# Side-chain edits to a minibinder against a Ruegeria NTF2 family protein

The target is a nuclear transport factor 2 family protein from Ruegeria. The site combines a helical face, neighbouring strands and their loops, with many hydrophobic side chains and several acidic ones.

Target sequence: MADRTKTGVRAAIEDLMNVAVHGDASGLDRVYHKDMQILMLDISGGLARFDKPGFMDLMASSVKDTNPNDHKWARFNAVEANGNQGHVLITRRVLIGDARKVLELSIDLIFEEDRWQITREVIFARPDSDPIS

The binder has 73 residues, arranged as two helices and a C-terminal loop.

Starting sequence: SPEEEADLRSVLRAIRIVLKVIRNAIRRFREEHPGASEEEIRRFAREALRQGRDILEFLINHGLHRGLFDLVQ

Predicted structure:
């Protein structure tokens, strides 16, 4: 059943996080739109860019080395749905080695082929200086 | 030290992953453009290398070379 509401958009991102935490490459392939772009930005203004084939190669080549339970913290700051267009602004806390990092993500989605698919992710990585609430 | 060796192995792993991404991108370009000239392939490869460099620098600058799966969630 199509769910073109804020609840549906949120559920799609929750599904993405579950798929990604368990290293499910086929699940990632389903949630990413064929024309998607991922942009990674840092505080110095450095920018790295992926298209879908490059991103899928990165994920397929990566070695998962963390416990999925270490990456459950997420804060949805905005969830919007407007027709077939969705947007999420989300903060995630991740543990990489012994260092805690915060990812701020702006995610654009389109409802196409009876499901939400990601068309753009902008990822800003910063040190973890926020209080946990 | 053990910590320095672990960091080096993680950086080397990230380099290997990024190089594989670049190699596969060039292979896909050739498959999708069988009539491409050697110059067109070299131009594509140079751009793929530039993008790979940017990716690697981002990963290393943020210590993310040790947890690549966590970056893209």
């Amino acid at each position: 059943m199509a769910d073109r509401t804020k609840t549906g958009v949120r559920a799609a991102i929750e599904d993405l996080m579950n798929v990604a935490v368990h290293g499910d490459a086929s699940g990632l392939d389903r949630v990413y739109h064929k024309d998607m772009q991922i942009l990674m930005l840092d505080i110095s203004g450095g920018l790295a860019r992926f298209d879908k084939p490059g991103f899928m190669d990165l994920m397929a080549s990566s070695v998962k080395d963390t416990n999925p339970n270490d990456h459950k913290w997420a804060r949805f700051n905005a969830v919007e749905a407007n027709g077939n267009q969705g947007h999420v602004l989300i903060t995630r806390r991740v543990l990489i080695g012994d260092a805690r990092k915060v990812l701020e993500l702006s995610i654009d989605l389109i409802f196409e082929e009876d499901r939400w698919q990601i068309t753009r992710e902008v990822i800003f990585a910063r040190p973890d200086s926020d209080p946990i609430s | 030290s053990p910590e320095e060796e672990a960091d080096l192995r993680s950086v080397l792993r990230a380099i290997r992953i990024v190089l594989k991404v670049i190699r596969n991108a060039i292979r896909r370009f050739r498959e999708e453009h069988p009539g491409a000239s050697e110059e067109e392939i070299r131009r594509f490869a140079r751009e793929a290398l530039r993008q790979g460099r940017d990716i690697l620098e981002f990963l290393i600058n943020h210590g993310l070379h040790r947890g690549l799966f966590d970056l893209v969630q």

All structures and outcomes here are computed, so each gain or loss reflects a predicted interface and not a measured affinity.

In the starting model, binder helix 1 lies along the target helix spanning P53 to S61. Helix 2 crosses the target's strands near M40, D42 and A48, and the tail reaches target A20, M59 and I96. Each round edits the baseline, meaning the best design so far, and is compared with it.

## Round 1: L to I at position 71

Binder L71, in the tail, rests against target M40. With isoleucine, predicted affinity is about the same, and the baseline stays. I71 meets target I96 and L103 instead, apparently trading one hydrophobic contact for comparable ones.

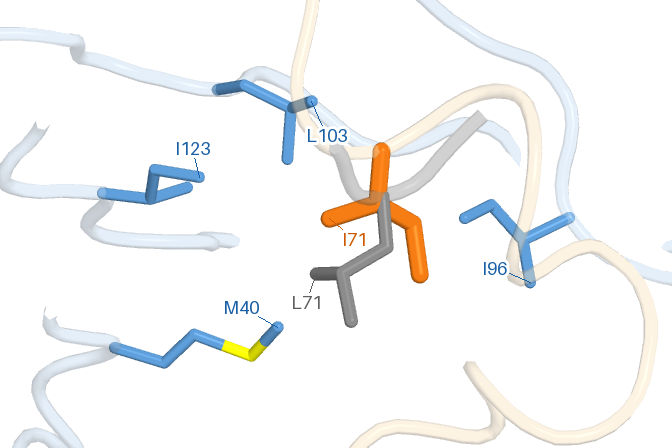
L to I at position 71, with the old side chain in gray, the new one in orange, and target M40, I96, L103 and I123 in blue. Dashes in these pictures mark polar contacts in a single prediction; the text follows the consensus of the predictions, so the two can differ.

## Round 2: D to L at position 54

On helix 2, binder D54 only grazes target L47 and A48. The edit makes no real predicted difference and is dropped. L54 sits against target A48 and binder Q51 gains a hydrogen bond to the backbone of target R49, while binder H62 loses its packing with target D42. These small changes may cancel.

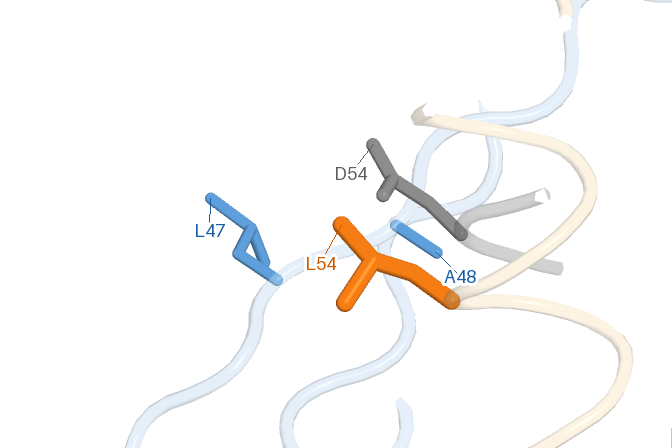
D to L at position 54, beside target L47 and A48.

## Round 3: G to W at position 67 and D to N at position 70

In the tail, G67 brushes target I96, while D70 contacts target H71 and I96 and hydrogen-bonds to the histidine. Predicted affinity holds level, so neither edit is kept. W67 now leans on target I96, but N70 gives up the aspartate's contacts and only skims target T66. Either one edit offsets the other or neither matters much.

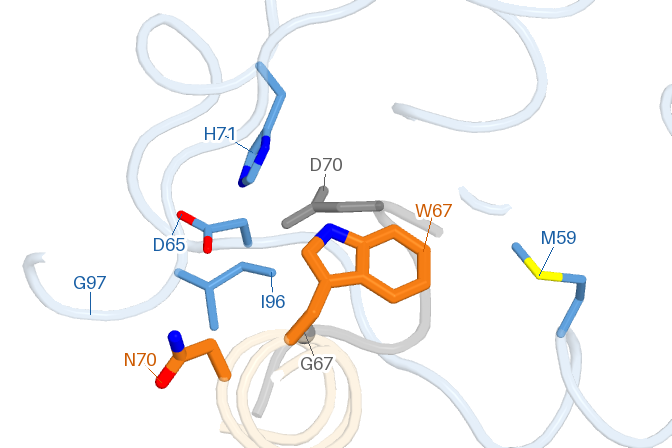
G to W at position 67 and D to N at position 70 near target H71 and I96, with the old binder laid onto the new pose.

## Round 4: F to P at position 69 and D to F at position 70

Binder F69 lies against target M59, S62 and K64, and binder D70 has its hydrogen bond to target H71. The pair brings neither a predicted gain nor a loss, and the baseline stands. P69 retains target S62, and F70 finds target D65. That such drastic substitutions pass suggests an adaptable tail.

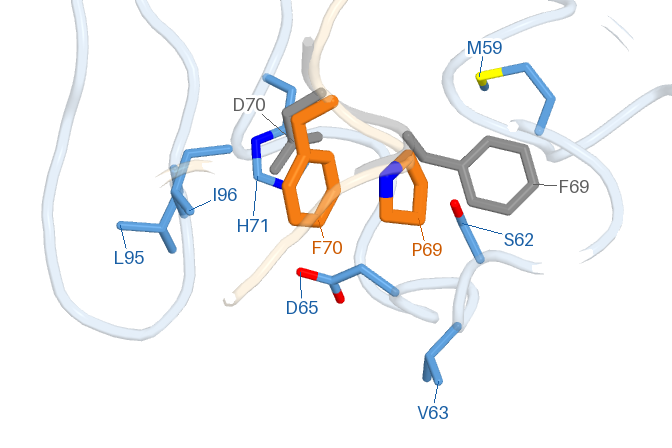
F to P at position 69 and D to F at position 70, with target M59, S62, D65 and H71.

## Round 5: I to N at position 17

Binder I17 projects from helix 1 onto target S61. Predicted affinity falls with asparagine, and isoleucine stays. The variant cannot be placed reliably, so its contacts are unknown. A polar amide probably serves poorly where a hydrophobic side chain helps seat one helix against another.

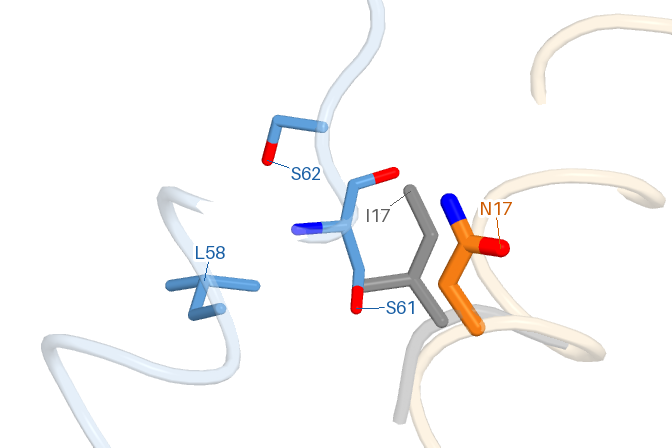
I to N at position 17 near target L58, S61 and S62, with the variant laid onto the earlier pose.

## Round 6: K to S at position 20

One turn along helix 1, K20 makes glancing contact with target S61. The prediction hardly moves, and the edit is left behind. S20 is just as marginal a neighbour, which suggests that the lysine's length and charge contribute little.

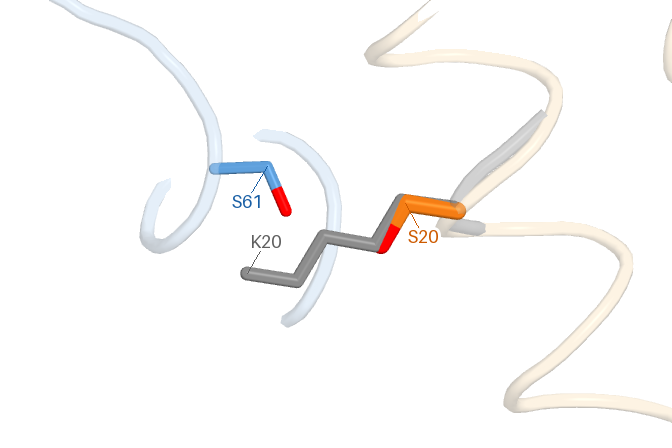
K to S at position 20, next to target S61.

## Round 7: F to L at position 58 and F to P at position 69

Binder F58, on helix 2, covers target M40, L41, D42 and A48, while binder F69 meets target M59, S62 and K64. The result is a predicted loss, and both phenylalanines remain. There is no trustworthy pose to inspect. Proline was tolerated in round 4, which casts suspicion on the leucine, but it had a different partner edit then, so the cause is not isolated.

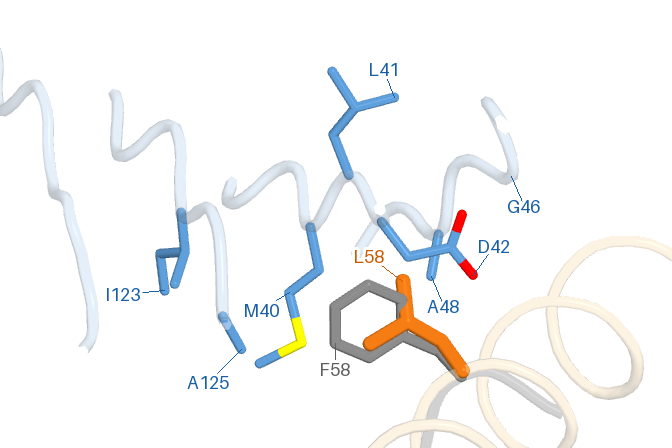
F to L at position 58, with target M40, L41, D42 and A48.

## Round 8: F to V at position 58 and H to T at position 62

Both positions are on helix 2. F58 covers the target strands around M40 and A48. H62 contacts target D42 and A125, hydrogen-bonds to D42, and makes a backbone hydrogen bond with target K101. Predicted affinity rises, and both edits enter the baseline.

V58 fits against target M40, D42, G46, L47 and A48. T62 preserves the histidine's packing and backbone bond, while binder N61 takes over hydrogen bonding to target D42. Two compact, branched side chains may let the helix settle better on the strands, though neither can be credited alone.

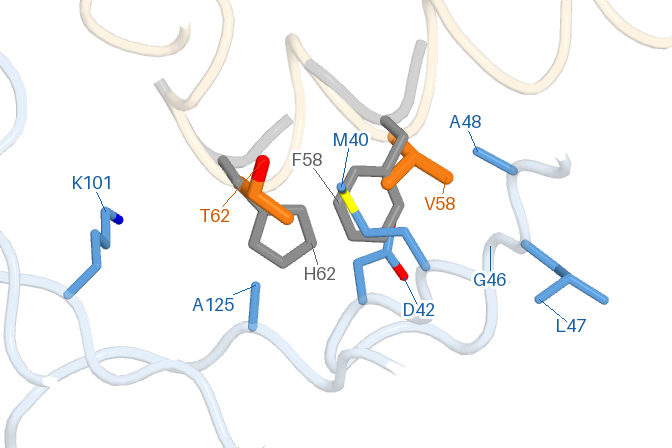
F to V at position 58 and H to T at position 62, with target M40, D42, A48, K101 and A125.

## Round 9: V to W at position 72 and Q to Y at position 73

At the tail's tip, V72 now touches target M59, and Q73 lies loosely near target A20, V21, K64 and D65. The aromatic pair leaves predicted affinity essentially unchanged and is not retained. W72 reaches target M40, F55, M59 and I123. Y73 nestles by target L16, M17 and A20, with hydrogen bonds to target Y32, E121 and R92. These richer contacts do not explain the flat result.

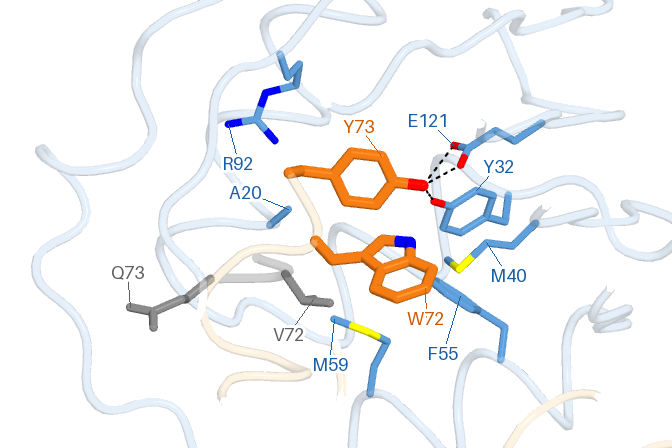
V to W at position 72 and Q to Y at position 73 among target Y32, F55, M59, R92 and E121, with the old binder laid onto the new pose.

## Round 10: T to Y at position 62

Binder T62 sits against target D42 and A125, with its backbone bond to target K101. Tyrosine brings a large predicted loss and is discarded. The model settles on no dependable pose. Since histidine and threonine are both accommodated, the longer tyrosine probably exceeds the available room.

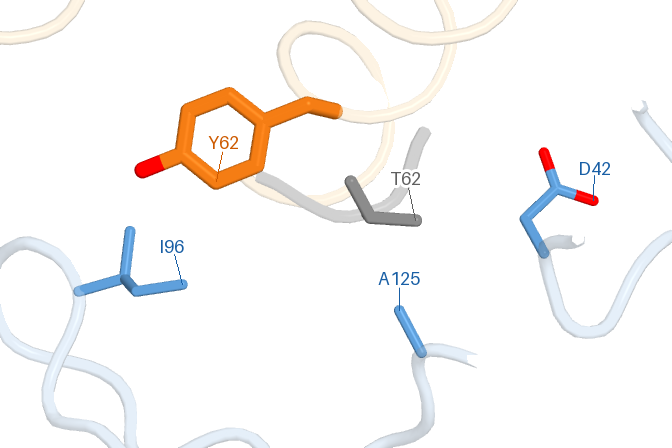
T to Y at position 62 near target D42, I96 and A125, with the variant laid onto the earlier pose.

## Round 11: D to M at position 54

Binder D54 still only skirts target L47 and A48. Methionine is neutral in the prediction, so aspartate stays. M54 is equally peripheral, although the tail picks up contacts with target A20 and L16. Together with round 2, this suggests that hydrophobicity here buys little.

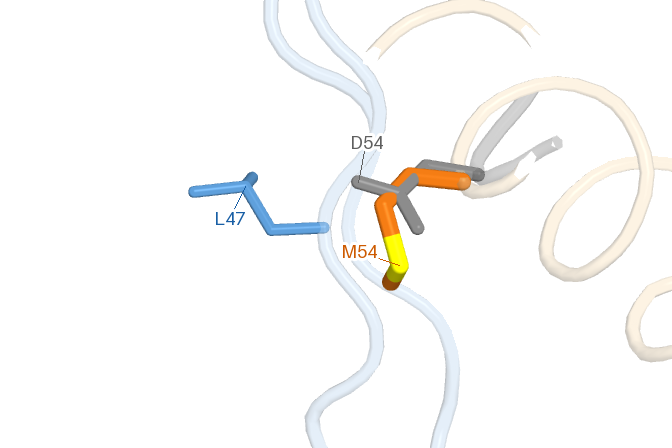
D to M at position 54, beside target L47.

## Round 12: T to Y at position 62 and Q to K at position 73

Binder T62 engages target D42, A125 and K101, whereas Q73 has only faint contacts around target A20 and K64. Predicted affinity falls steeply, and the baseline is unchanged.

Y62 spreads over target M40 and D42 and hydrogen-bonds to the backbone of target L41, I123 and A125. However, the binder shifts, its V72 leaves target M59, and K73 finds no stable partner. Round 10 shows that tyrosine alone suffices for a large predicted loss, so its new bonds may come at the cost of displacing the binder.

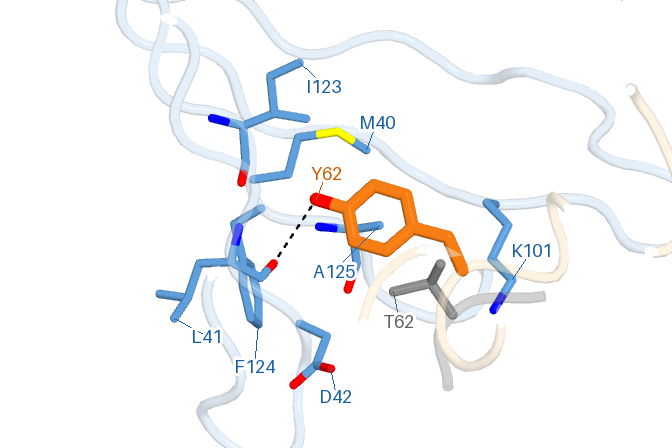
T to Y at position 62, with target M40, L41, D42, I123 and A125.

## Round 13: N to D at position 61

Binder N61, on helix 2, touches target D42 and hydrogen-bonds to it. There is no appreciable predicted change, and asparagine is retained. D61 puts a negative charge close to that same aspartate, and binder V58 loses contact with it. Meanwhile the tail gains a backbone hydrogen bond with target R92 and contact with target M59, which may offset the expected repulsion.

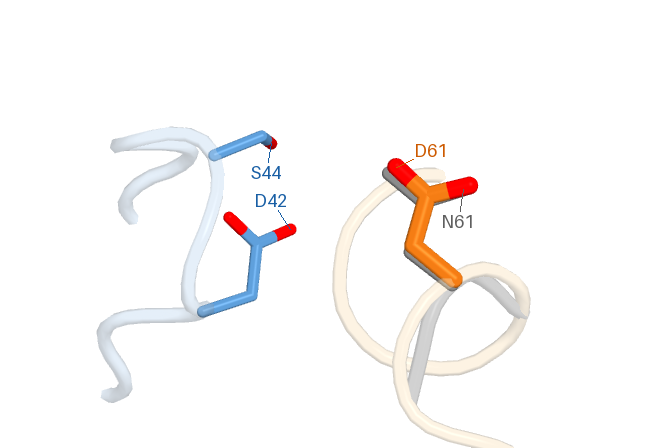
N to D at position 61, near target D42 and S44.

## Round 14: V to S at position 58

Binder V58 occupies the patch formed by target M40, D42 and G46 through A48. The predicted loss with serine is large, so valine stays. S58 scarcely reaches target M40, D42 and A48. A small polar side chain likely leaves this patch underfilled and weakens the seating of helix 2.

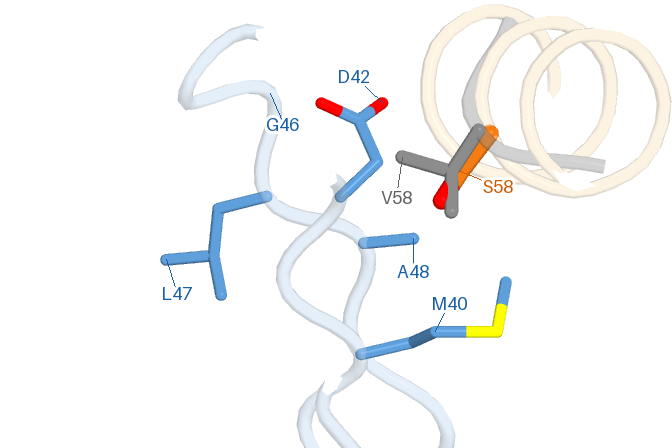
V to S at position 58, with target M40, D42, G46, L47 and A48.

## Round 15: E to R at position 57

Binder E57, on helix 2, has only a fringe contact with target D42. Reversing its charge gives a predicted gain, and arginine joins the baseline. R57 is no more engaged than the glutamate, so direct contacts do not explain this. Longer-range electrostatics near the acidic target D42 is a plausible cause.

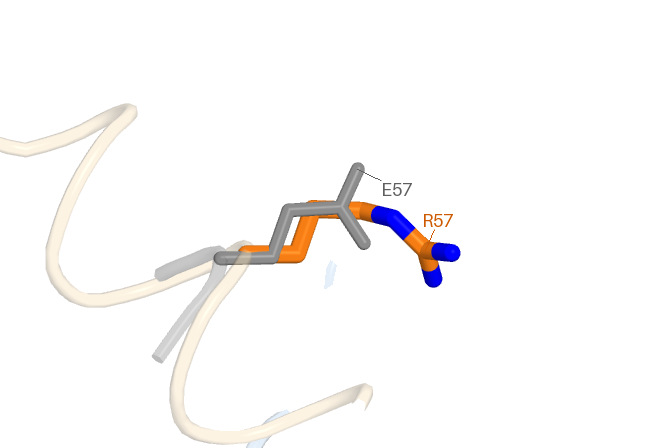
E to R at position 57, with no target residue close enough to be drawn.

## Round 16: G to K at position 67

Binder G67 makes only light contact with target I96. Predicted affinity rises with lysine, and the edit is carried forward.

K67 lies along target I96 and hydrogen-bonds to the backbone of target L95. Binder R66 also meets I96, and binder T62 and L64 gain target M40. In exchange, binder N61 and T62 lose packing against target D42, and the backbone bond to target K101 goes. Tryptophan also reached I96 in round 3, alongside another edit and without benefit, so the new hydrogen bond or the rearrangement may be what counts.

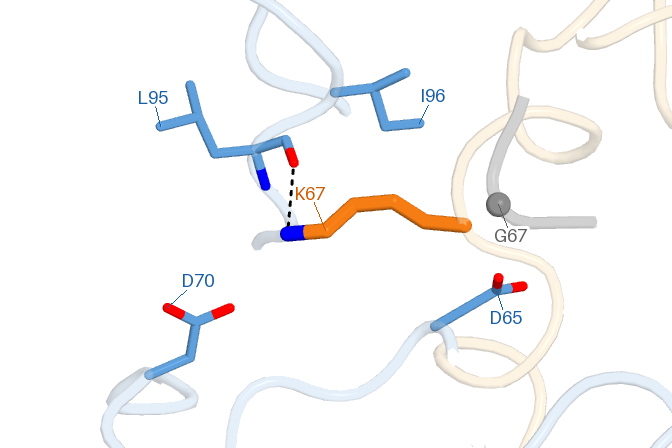
G to K at position 67, with target L95 and I96.

## Round 17: A to L at position 14

Binder A14, on helix 1, has no consistent contact with the target. Leucine leaves predicted affinity where it was and is not adopted. L14 just reaches target L58. Elsewhere, binder R13 bonds to the backbone of target S61 and some hydrophobic contacts form, while binder Q73 loses target L105. Position 14 seems too peripheral to matter much.

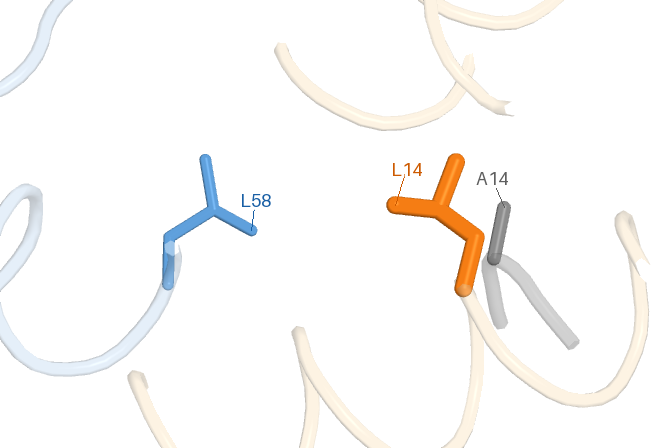
A to L at position 14, near target L58.

## Round 18: V to F at position 72

In this baseline, binder V72 sits in a hydrophobic pocket of target L16, A20, L28, F55 and M59. Phenylalanine produces a predicted loss, and valine remains.

F72 keeps target F55 and M59 but moves toward target I38, F50, L58 and I123, adding a backbone hydrogen bond with target Y32. Binder D70 loses target V94, and binder L71 loses target F55 and M59. The ring may disturb the tail's present arrangement. Size alone is an incomplete explanation, because tryptophan was tolerated on an earlier baseline alongside Y73.

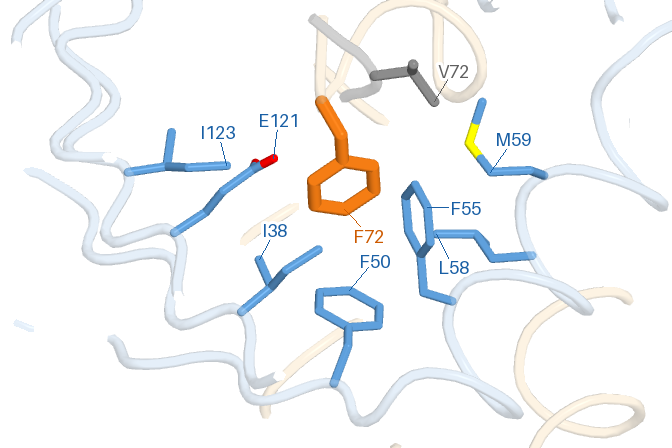
V to F at position 72, among target I38, F50, F55, L58, M59 and I123.

## Round 19: Q to K at position 51 and L to E at position 71

Q51, on binder helix 2, grazes target R49, while binder L71 now contacts target M40, F55 and M59. Predicted affinity is roughly unchanged, and neither edit is kept. Neither new side chain holds a steady contact, and the pose shifts. Helix 2 regains packing against target D42, and binder L68 meets target L58, while binder F69 leaves target A20 and L28. The contacts do not readily explain why losing the leucine costs so little.

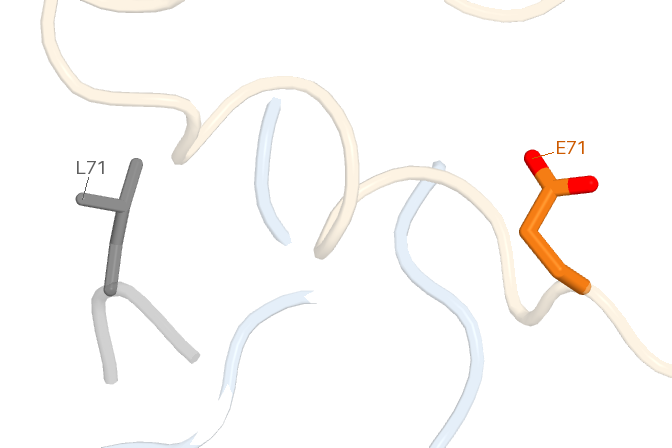
L to E at position 71, with the old binder laid onto the new pose and no target residue close enough to be drawn.

## The resulting design

The best design is the baseline from round 16, a large predicted gain over the start, with a confidently modelled interface. It carries E to R at position 57, F to V at position 58, H to T at position 62 and G to K at position 67.

Final sequence: SPEEEADLRSVLRAIRIVLKVIRNAIRRFREEHPGASEEEIRRFAREALRQGRDILRVLINTGLHRKLFDLVQ

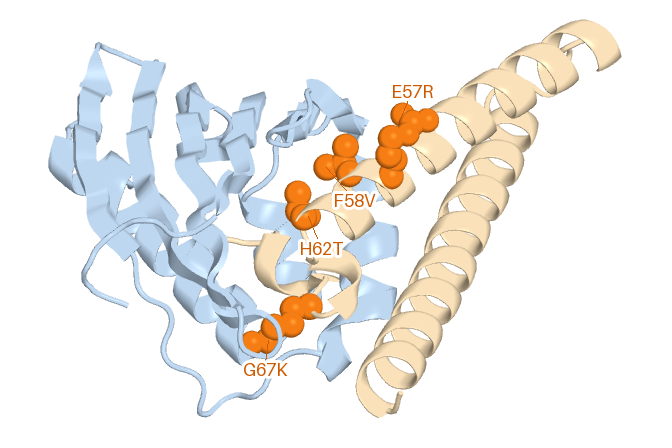
The whole final complex, with the target in pale blue, the binder in pale orange and the side chains that differ from the start as orange spheres.

## What this target wants from a binder

Over the target's strands, the predictions favor compact, branched side chains on helix 2: binder V58 on the patch around target M40 and A48, paired with T62 beside target A125. Serine at 58 and tyrosine at 62 are the clearest things to avoid. Near target D42, arginine is preferred to glutamate at binder position 57, although an acid is tolerated at 61.

On helix 1, the predictions favor hydrophobic I17 over polar asparagine, facing target L58 and S61. Binder V21, N24 and R28 add packing, a hydrogen bond and a salt bridge around target D57, though no round tests them. The substitutions tried at peripheral binder positions 14, 20 and 54 make little predicted difference.

In the tail, the predictions favor lysine at 67, reaching target L95 and I96, and valine over phenylalanine at 72 in the hydrophobic pocket. Binder F69 and L71 also cover hydrophobic surface, but each can be replaced in some contexts without a predicted loss. Across the site, bulk that merely adds contacts brings no predicted gain, and the models prefer side chains that fit the available space.